# A nanobody interface with ferrous iron transport protein A

The target is ferrous iron transport protein A from a Saprospiraceae bacterium.

Target sequence: MSIELNRPYIILTIRDHELAARMVALGICPGTEFRMVRSHKYMSTYIIEVQGRQFALRREELDQIMFQ

Starting nanobody, numbered sequentially along the chain: QVQLQESGGGLVQPGGSLRLSCAASGFTVRTAVMGWFRQAPGKEREFVAASLSSAGVTNYADSVKGRFTISTDNAKNTVYLQMNSLNSGDTAVYYCAANRGKPVNVREASGYDYWGQGTQVTVSS

Computed backbone of the complex, before any changes:
């Protein structure tokens, strides 16, 4: 499964409940749009943008996002 | 080791109903993203519905919203697709699919790692 750079997606849910709470506090929540700005798959670092703000995610965190 | 087996397809008249089942083994459906896709002859496989039972989340293609319902029976490790008000545009092979822990665009087939063999649904005039 690949996420295309700069393509908008809609977050449906975040699978892990504790992570979901932390991400919601940062503005990464169900129903909001996100897009992948940068992907360093070999370094396991992924930069997403949500509502104009950028967030660095590890692969384990990215894996928790269910989107459309 | 992971297996998905669809059943319940068949021939139905327009306006009729069918219930598809997807029995899963080798993983627990409650915490997986489960999807239904369909493929008509000469067309690409298209998204129908998806769910994550543990989060109570469902998602439907616009063409089936209000007519189809995805659900789960966690005790039987089985996902269902209740299809009502069927029309000729619903004729296709229906596939069950699963994603167990990777990021997933639920509407894209590439987001699912495991697939069943499919069950034929034919809506005839």
């Amino acid at each position: 499964m690949s996420i295309e750079l700069n393509r908008p997606y809609i977050i449906l849910t975040i699978r892990d409940h504790e992570l979901a709470a932390r991400m919601v506090a940062l503005g990464i929540c169900p129903g909001t749009e996100f897009r992948m700005v940068r992907s360093h798959k070999y370094m396991s670092t992924y930069i997403i943008e949500v509502q104009g703000r950028q967030f660095a995610l590890r692969r384990e965190e990215l894996d928790q996002i269910m989107f459309q | 080791q992971v297996q998905l087996q669809e059943s319940g397809g068949g021939l139905v008249q327009p306006g009729g109903s069918l219930r598809l089942s997807c029995a899963a083994s080798g993983f627990t459906v409650r915490t997986a993203v489960m999807g239904w896709f369909r493929q008509a002859p000469g067309k690409e496989r298209e998204f129908v519905a998806a769910s994550l039972s543990s989060a109570g989340v469902t998602n439907y293609a616009d063409s089936v919203k209000g007519r189809f319902t995805i659900s789960t029976d966690n005790a039987k490790n089985t996902v269902y697709l209740q299809m009502n008000s069927l029309n000729s545009g619903d004729t296709a092979v229906y596939y069950c699919a699963a994603n167990r822990g990777k990021p997933v665009n639920v509407r894209e087939a590439s987001g699912y790692d495991y697939w069943g063999q499919g069950t034929q649904v034919t809506v005839s005039s």

Every structure and binding outcome described here is a computational prediction, and none has been measured.

## CDR2 and the target's strands

The first variant, N59S+V106W, is predicted to bind far worse than the starting nanobody, which serves as its parent. In the parent, N59 in CDR2 lies against target L12 and hydrogen-bonds to Q68, while V106 in CDR3 rests on L12 and M66 and pairs its backbone with F67. The variant cannot be placed reliably on the target. Serine may be too short to reach Q68, or tryptophan too large for the valine's space, but the two effects cannot be separated.

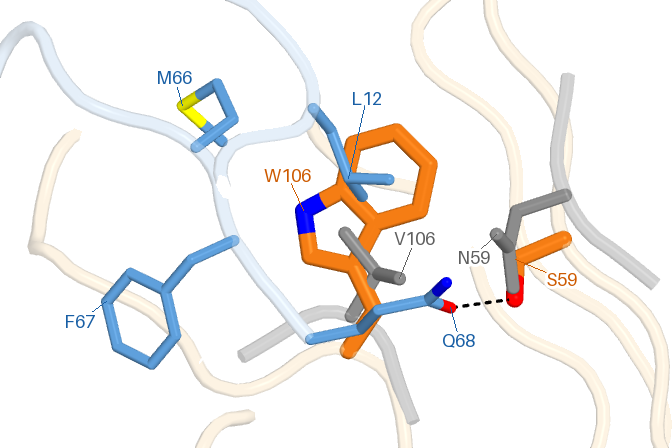
V106W and N59S near target L12, M66, F67 and Q68, with old side chains in gray, new ones in orange and target residues in blue. These views use one predicted model apiece and draw its polar contacts as dashes; the discussion ignores those that don't recur across predictions.

With S51F+P103I, predicted binding is stronger. In CDR2, S51 only grazes target M66, and F51 makes no steady contact. In CDR3, P103 touches the helical target residues L62 and D63; isoleucine keeps both, extends to M1, I3 and F67, and forms a backbone hydrogen bond to D63. Binder V104 loses its backbone bond to target I65. The wider hydrophobic contact at 103 is a plausible source of the gain, although F51 could contribute indirectly. This variant becomes the parent.

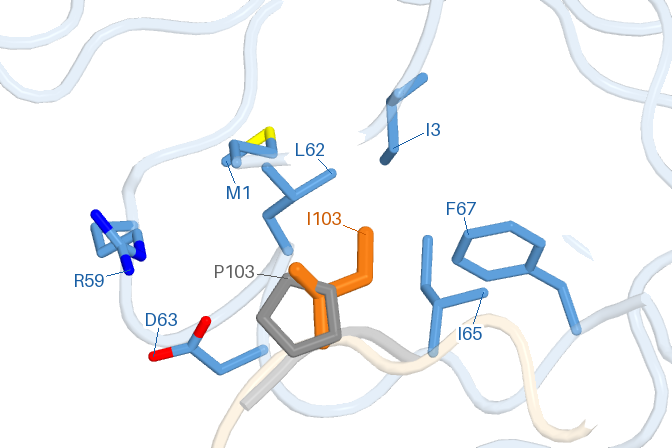
P103I among target M1, I3, L62, D63 and F67.

V33I+V57F is predicted to destabilize the complex severely. The parent's V33, in CDR1, sits against target M66, and its V57, in CDR2, against T13. Both replacements add bulk where a small side chain already reaches the target, so crowding is a possible explanation. No dependable structure of the complex emerges to show which site is responsible.

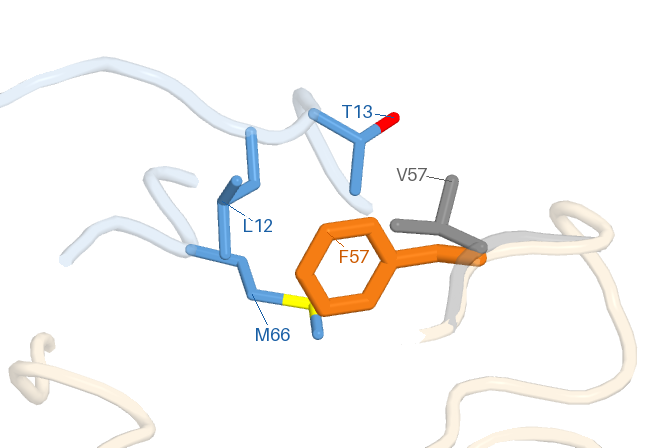
V57F, laid onto the parent's pose, beside target L12, T13 and M66.

V57I+R107Y is also much less likely to bind, by the model. Isoleucine adds only one carbon to the valine facing target T13, whereas tyrosine puts a neutral ring in place of the flexible, charged CDR3 arginine lying along Q68. The variant's position on the target is uncertain, and this pair alone cannot show whether the modest enlargement at 57 is tolerated. Both parental residues stay.

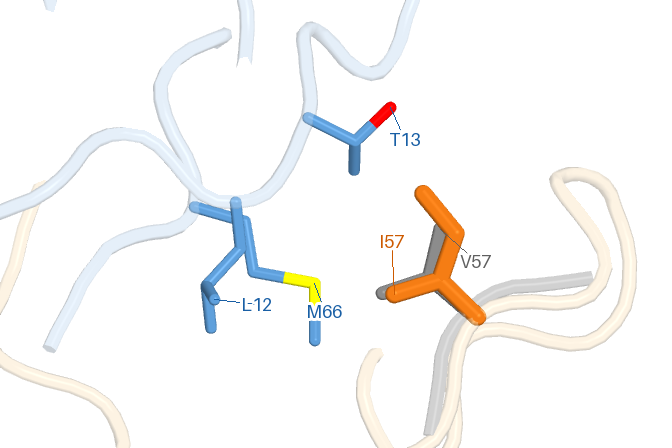
V57I, superimposed on the parent's pose, near target L12, T13 and M66.

## CDR3 and the target's N-terminus and helix

The single replacement I103F increases predicted affinity. Like isoleucine, phenylalanine contacts target M1, I3, L62 and F67 and keeps the backbone hydrogen bond to D63. It gives up packing against D63 but also reaches F34, M36 and I65, and binder R107 gains a hydrogen bond to Q68. Since nothing else is replaced, the gain belongs to position 103, where the larger ring probably fills a hydrophobic recess more completely. F103 is carried forward.

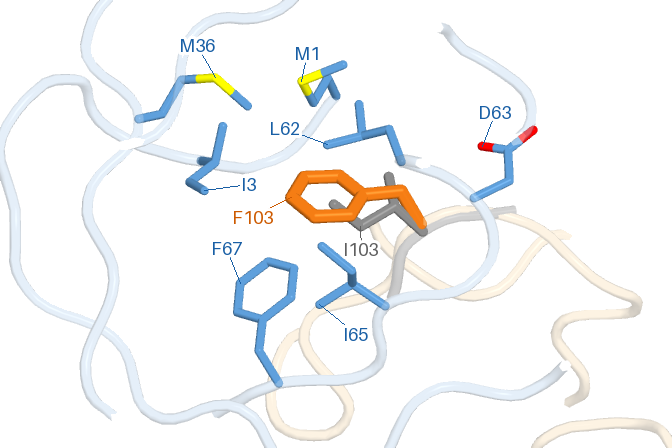
I103F surrounded by target M1, I3, M36, L62, I65 and F67.

For K102Y+F103L, predicted binding is much weaker, and the model settles on no convincing arrangement. The parent's K102 only brushes target D63, while F103 engages the broad nonpolar patch around I3, L62 and F67. Leucine preserves the hydrophobicity but not the size or flat shape of the ring. That loss may matter, as may exchanging lysine for a bulky, neutral tyrosine near an aspartate.

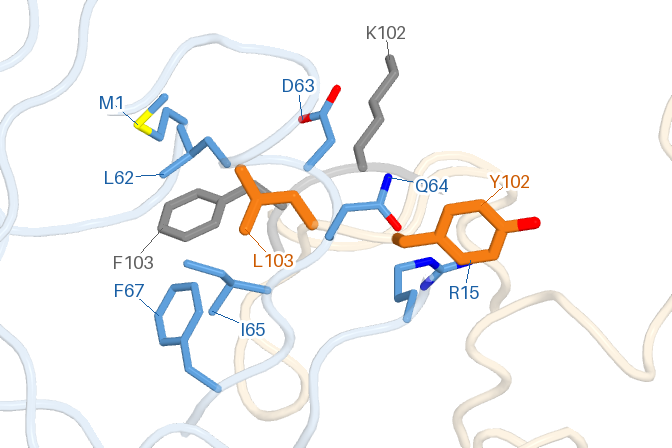
F103L and K102Y, laid onto the parent's pose, near target M1, R15, L62, D63 and F67.

A large drop in predicted affinity follows V106I+R107H. Before replacement, binder V106 fits against target L12 and M66 with its backbone bonded to F67, and R107 both touches and hydrogen-bonds to Q68. No reliable binding mode remains afterward. An extra carbon at 106 could disturb the backbone pairing, and the shorter histidine may not reproduce the arginine's contact, but neither explanation is tested separately.

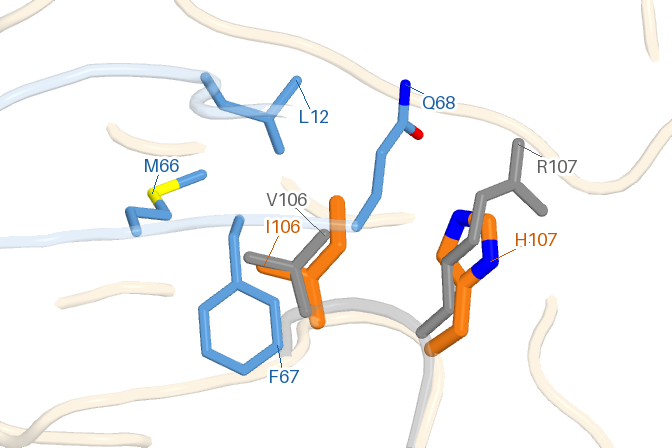
V106I and R107H beside target L12, M66, F67 and Q68.

L52F+F103Y is predicted to stabilize the complex. In CDR2, L52 touches only target M66, whereas F52 also spans T13 and R15. Y103 keeps I3, L62 and F67, adds packing on R59 and D63, and hydrogen-bonds to the backbone of M1, though it no longer packs against M1, F34, M36 or I65. It also gains a backbone-to-backbone bond with D63, and binder E108 forms a salt bridge with target R7. Tyrosine appears suited to a site with both nonpolar and polar partners, but either ring could account for the gain. Both pass into the new parent.

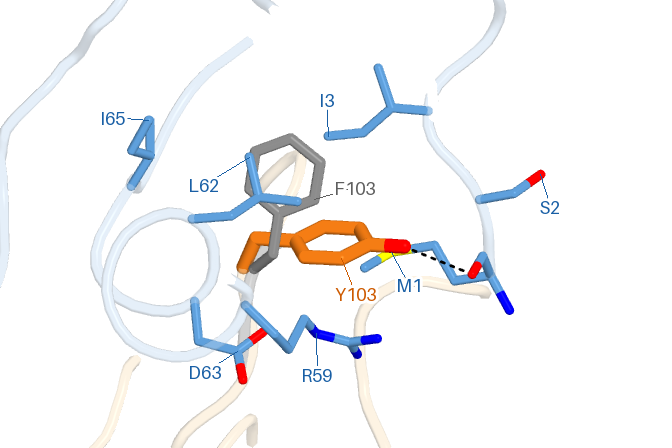
F103Y among target M1, I3, R59, L62 and D63.

The variant N99L+Y103P is far less likely to bind, by the model, and has no well-defined placement. In the parent's CDR3, N99 hydrogen-bonds to target R15, which a leucine side chain cannot do. Returning to proline at 103 removes the ring, the hydroxyl and the backbone NH. Since the starting nanobody adopts a bound pose with P103, the loss of N99 may add to the damage, although the surrounding sequence now differs.

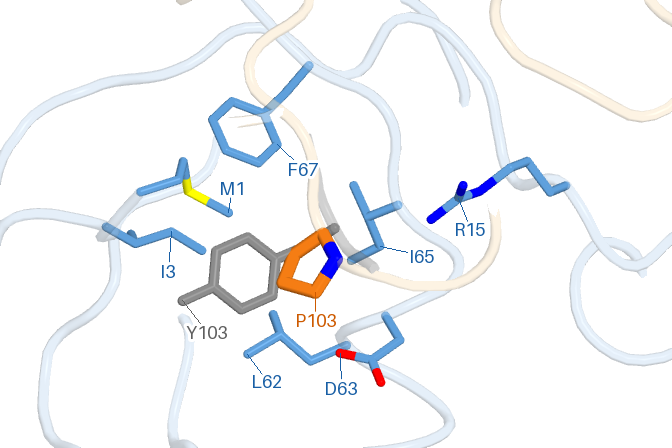
Y103P near target M1, I3, L62, D63 and F67.

Predicted affinity decreases sharply with Y103S+E108Q. Serine retains the backbone pairing and some contact with target D63, but loses the tyrosine's reach to M1, I3, R59, L62 and F67. Neutral Q108 merely skims target S2 and R7 where glutamate formed a salt bridge, and binder R100 loses a backbone hydrogen bond to R15. Lost packing and lost charge pairing are both credible causes.

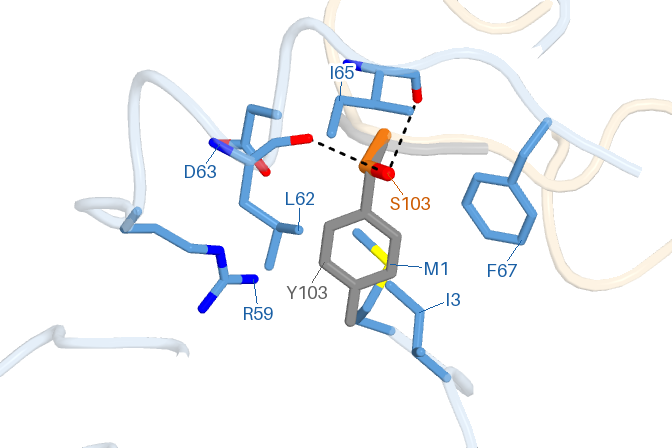
Y103S with target M1, I3, R59, L62, D63 and F67.

## CDR3 along target R15 and the C-terminal strand

G101D+N105Y is predicted to bind much worse. Binder G101 passes lightly over target R15 and D63, and N105 lies against F67 and Q68. Aspartate restricts the loop's backbone and introduces a negative charge near D63, while tyrosine needs considerably more room than asparagine. The model finds no trustworthy complex, so either reason remains conjecture.

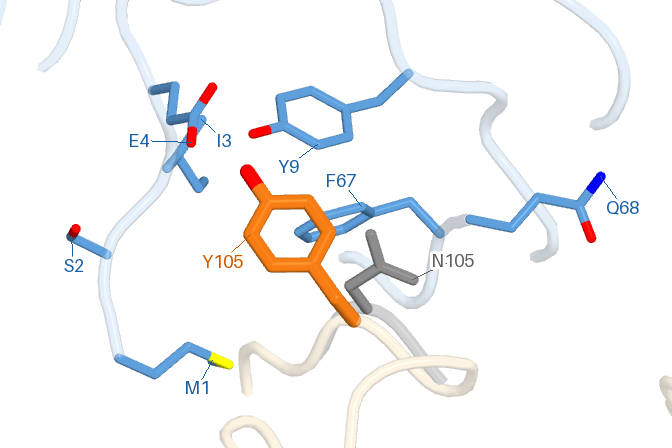
N105Y, superimposed on the parent's pose, near target S2, Y9, F67 and Q68.

Combining F52Y+Y103G greatly weakens predicted binding. Y52 covers the same target residues as F52, namely T13, R15 and M66. G103, however, keeps only the backbone pairing with D63. Elsewhere, binder R100 loses its hydrogen bond to R15 and V106 its packing on M66. The contacts point toward removal of the side chain at 103, which may loosen the whole loop, although a cost from the new hydroxyl at 52 is not excluded.

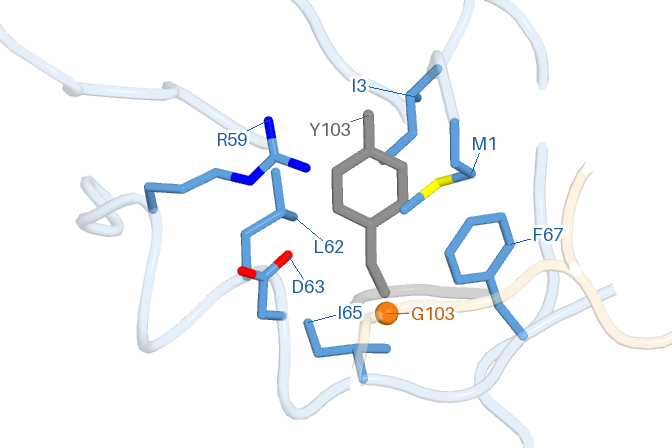
Y103G beside target M1, I3, R59, L62, D63 and F67.

On its own, N105L is predicted to destabilize the complex substantially. Leucine keeps the asparagine's contacts with target F67 and Q68 and even adds Y9, while binder Y103 loses contact with R59. These small shifts do not readily explain so large a penalty. The position may prefer a compact polar residue, a reading also consistent with the variant containing N105Y.

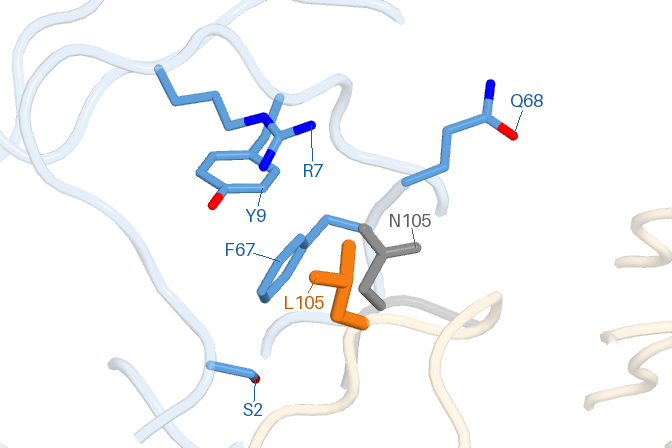
N105L near target Y9, F67 and Q68.

R107Y, now tested alone, makes predicted binding far weaker. The arginine has only marginal contact with target Q68 in this parent; tyrosine packs against that residue, and binder Y103 again loses R59. Here too, added contact accompanies a poorer outcome, and the contacts leave the cause unclear. Arginine's charge or flexibility may matter, as the histidine-containing variant would also suggest. The result further means that V57I need not have caused the loss in V57I+R107Y.

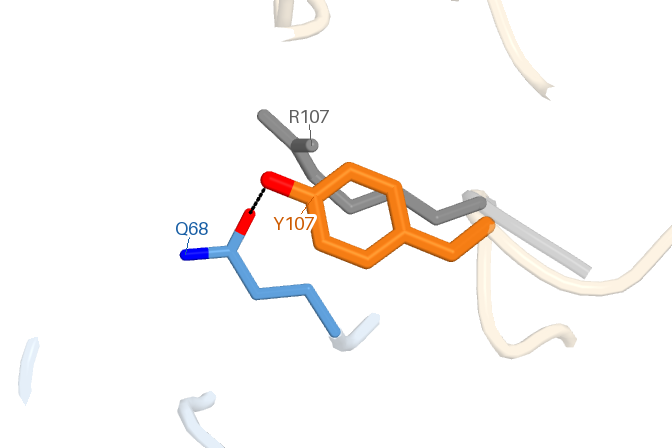
R107Y next to target Q68.

The model makes R100V+Y103P much less likely to bind. V100 preserves the hydrogen bond to target R15, as expected for a bond made by the binder's backbone. P103 still touches I3, L62 and D63, but loses R59, F67 and the hydrogen bonds to M1 and D63. The visible damage is therefore at 103, although removing the positive charge at 100 may also contribute.

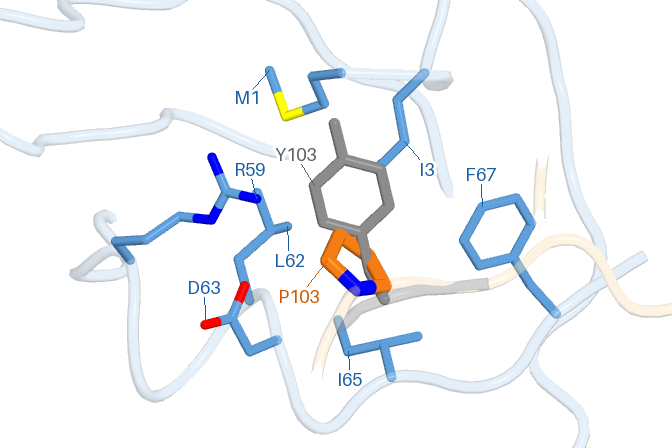
Y103P among target M1, I3, R59, L62, D63 and F67.

R100D+Y103L likewise causes a steep fall in predicted affinity. Reversing the charge at 100 leaves only a glancing contact with target R15, without the backbone hydrogen bond. L103 packs against M1, I3, L62, I65 and F67 and stays bonded to D63, but lacks the tyrosine's hydrogen bond to M1 and its contact with R59. Binder V104 also loses its backbone bond to I65. Hydrophobic coverage at 103 is evidently insufficient to offset these combined changes.

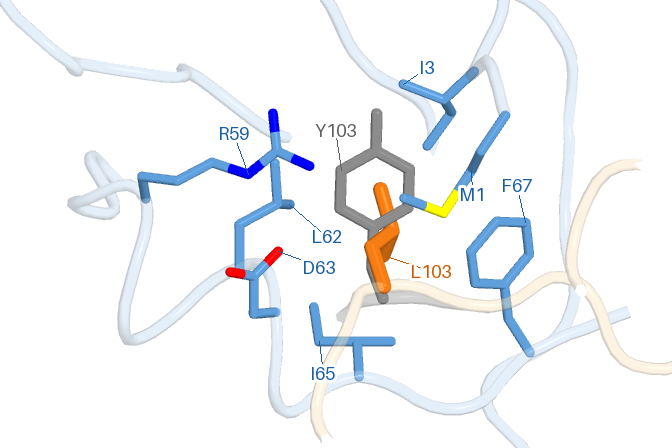
Y103L with target M1, I3, L62, D63, I65 and F67.

With G101Q+K102N, predicted binding is essentially unchanged. Q101 grazes target R15 and D63 just as glycine does, and N102 keeps the backbone hydrogen bond that K102 makes to R15. This part of CDR3 seems to act mainly through its backbone and to accept these neutral polar side chains. The parent is retained.

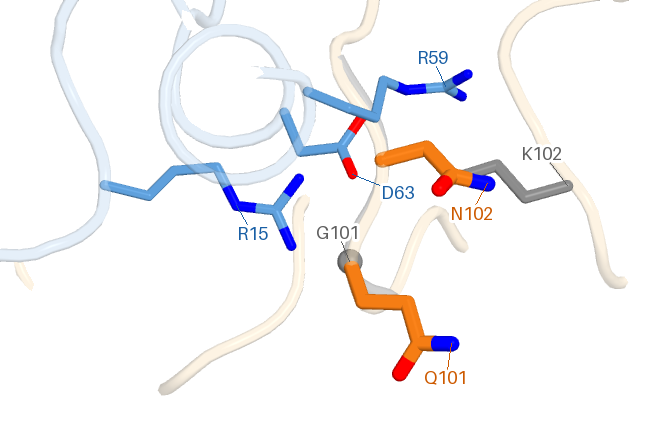
K102N and G101Q near target R15, R59 and D63.

N59Q+N99K is predicted to bind far worse, with no credible pose on the target. The parent's N59 hydrogen-bonds to target Q68, and its N99 to R15. Glutamine keeps the amide but extends it by one carbon, which may spoil the geometry, while lysine brings a positive charge toward an arginine. Either could be responsible, and both asparagines stay.

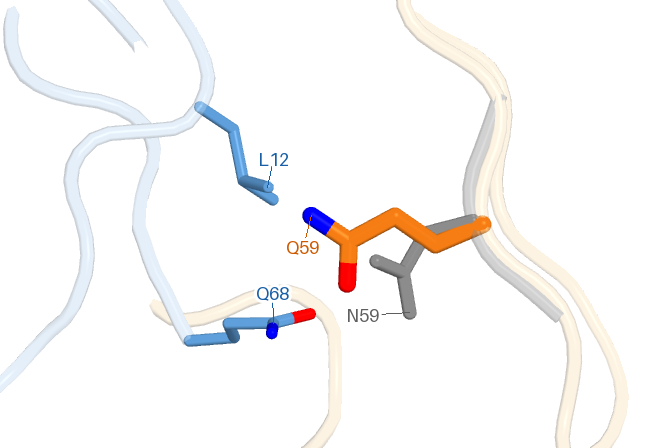
N59Q, laid onto the parent's pose, near target L12 and Q68.

## The interface as a whole

The best design carries S51F+L52F+P103Y relative to the starting nanobody. It is predicted to bind far better than the start, with moderate confidence in the modelled interface.

Final sequence: QVQLQESGGGLVQPGGSLRLSCAASGFTVRTAVMGWFRQAPGKEREFVAAFFSSAGVTNYADSVKGRFTISTDNAKNTVYLQMNSLNSGDTAVYYCAANRGKYVNVREASGYDYWGQGTQVTVSS

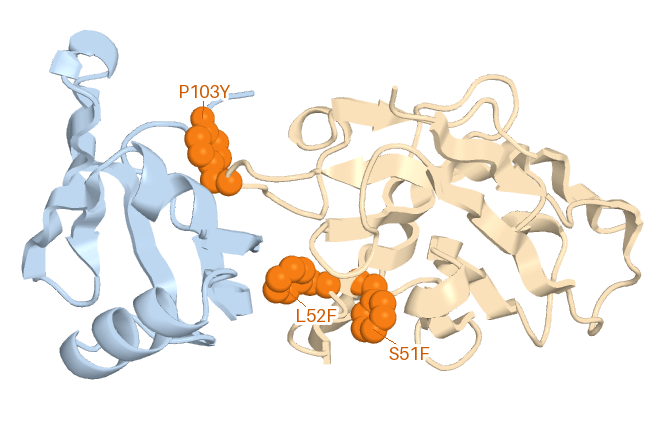
The whole final complex, with the target in pale blue, the binder in pale orange and side chains that differ from the start as orange spheres.

The predictions favor a CDR3 that pairs with the target's C-terminal strand, binder V104 bonding to the backbones of I65 and F67, and V106 to F67. Beside this pairing, binder position 103 benefits most clearly from an aromatic side chain. Phenylalanine covers the hydrophobic patch around target I3, L62 and F67, and tyrosine adds a hydrogen bond to M1. Around target L12, T13 and M66, the favored arrangement is F52 with compact valines at binder positions 33, 57, 104 and 106. F51 accompanies a predicted gain but has no demonstrated contact role.

At the polar margins, the predictions favor keeping binder N59 for target Q68, N99 for R15 and E108 for R7, along with R100, N105 and R107. Positions 101 and 102 tolerate glutamine and asparagine together. The clearest replacements to avoid are N105L and R107Y, each unfavorable alone despite added packing. Shrinking residue 103, enlarging the valines at 33, 57 or 106, and altering the polar partners also appear unfavorable, although that evidence comes from paired replacements.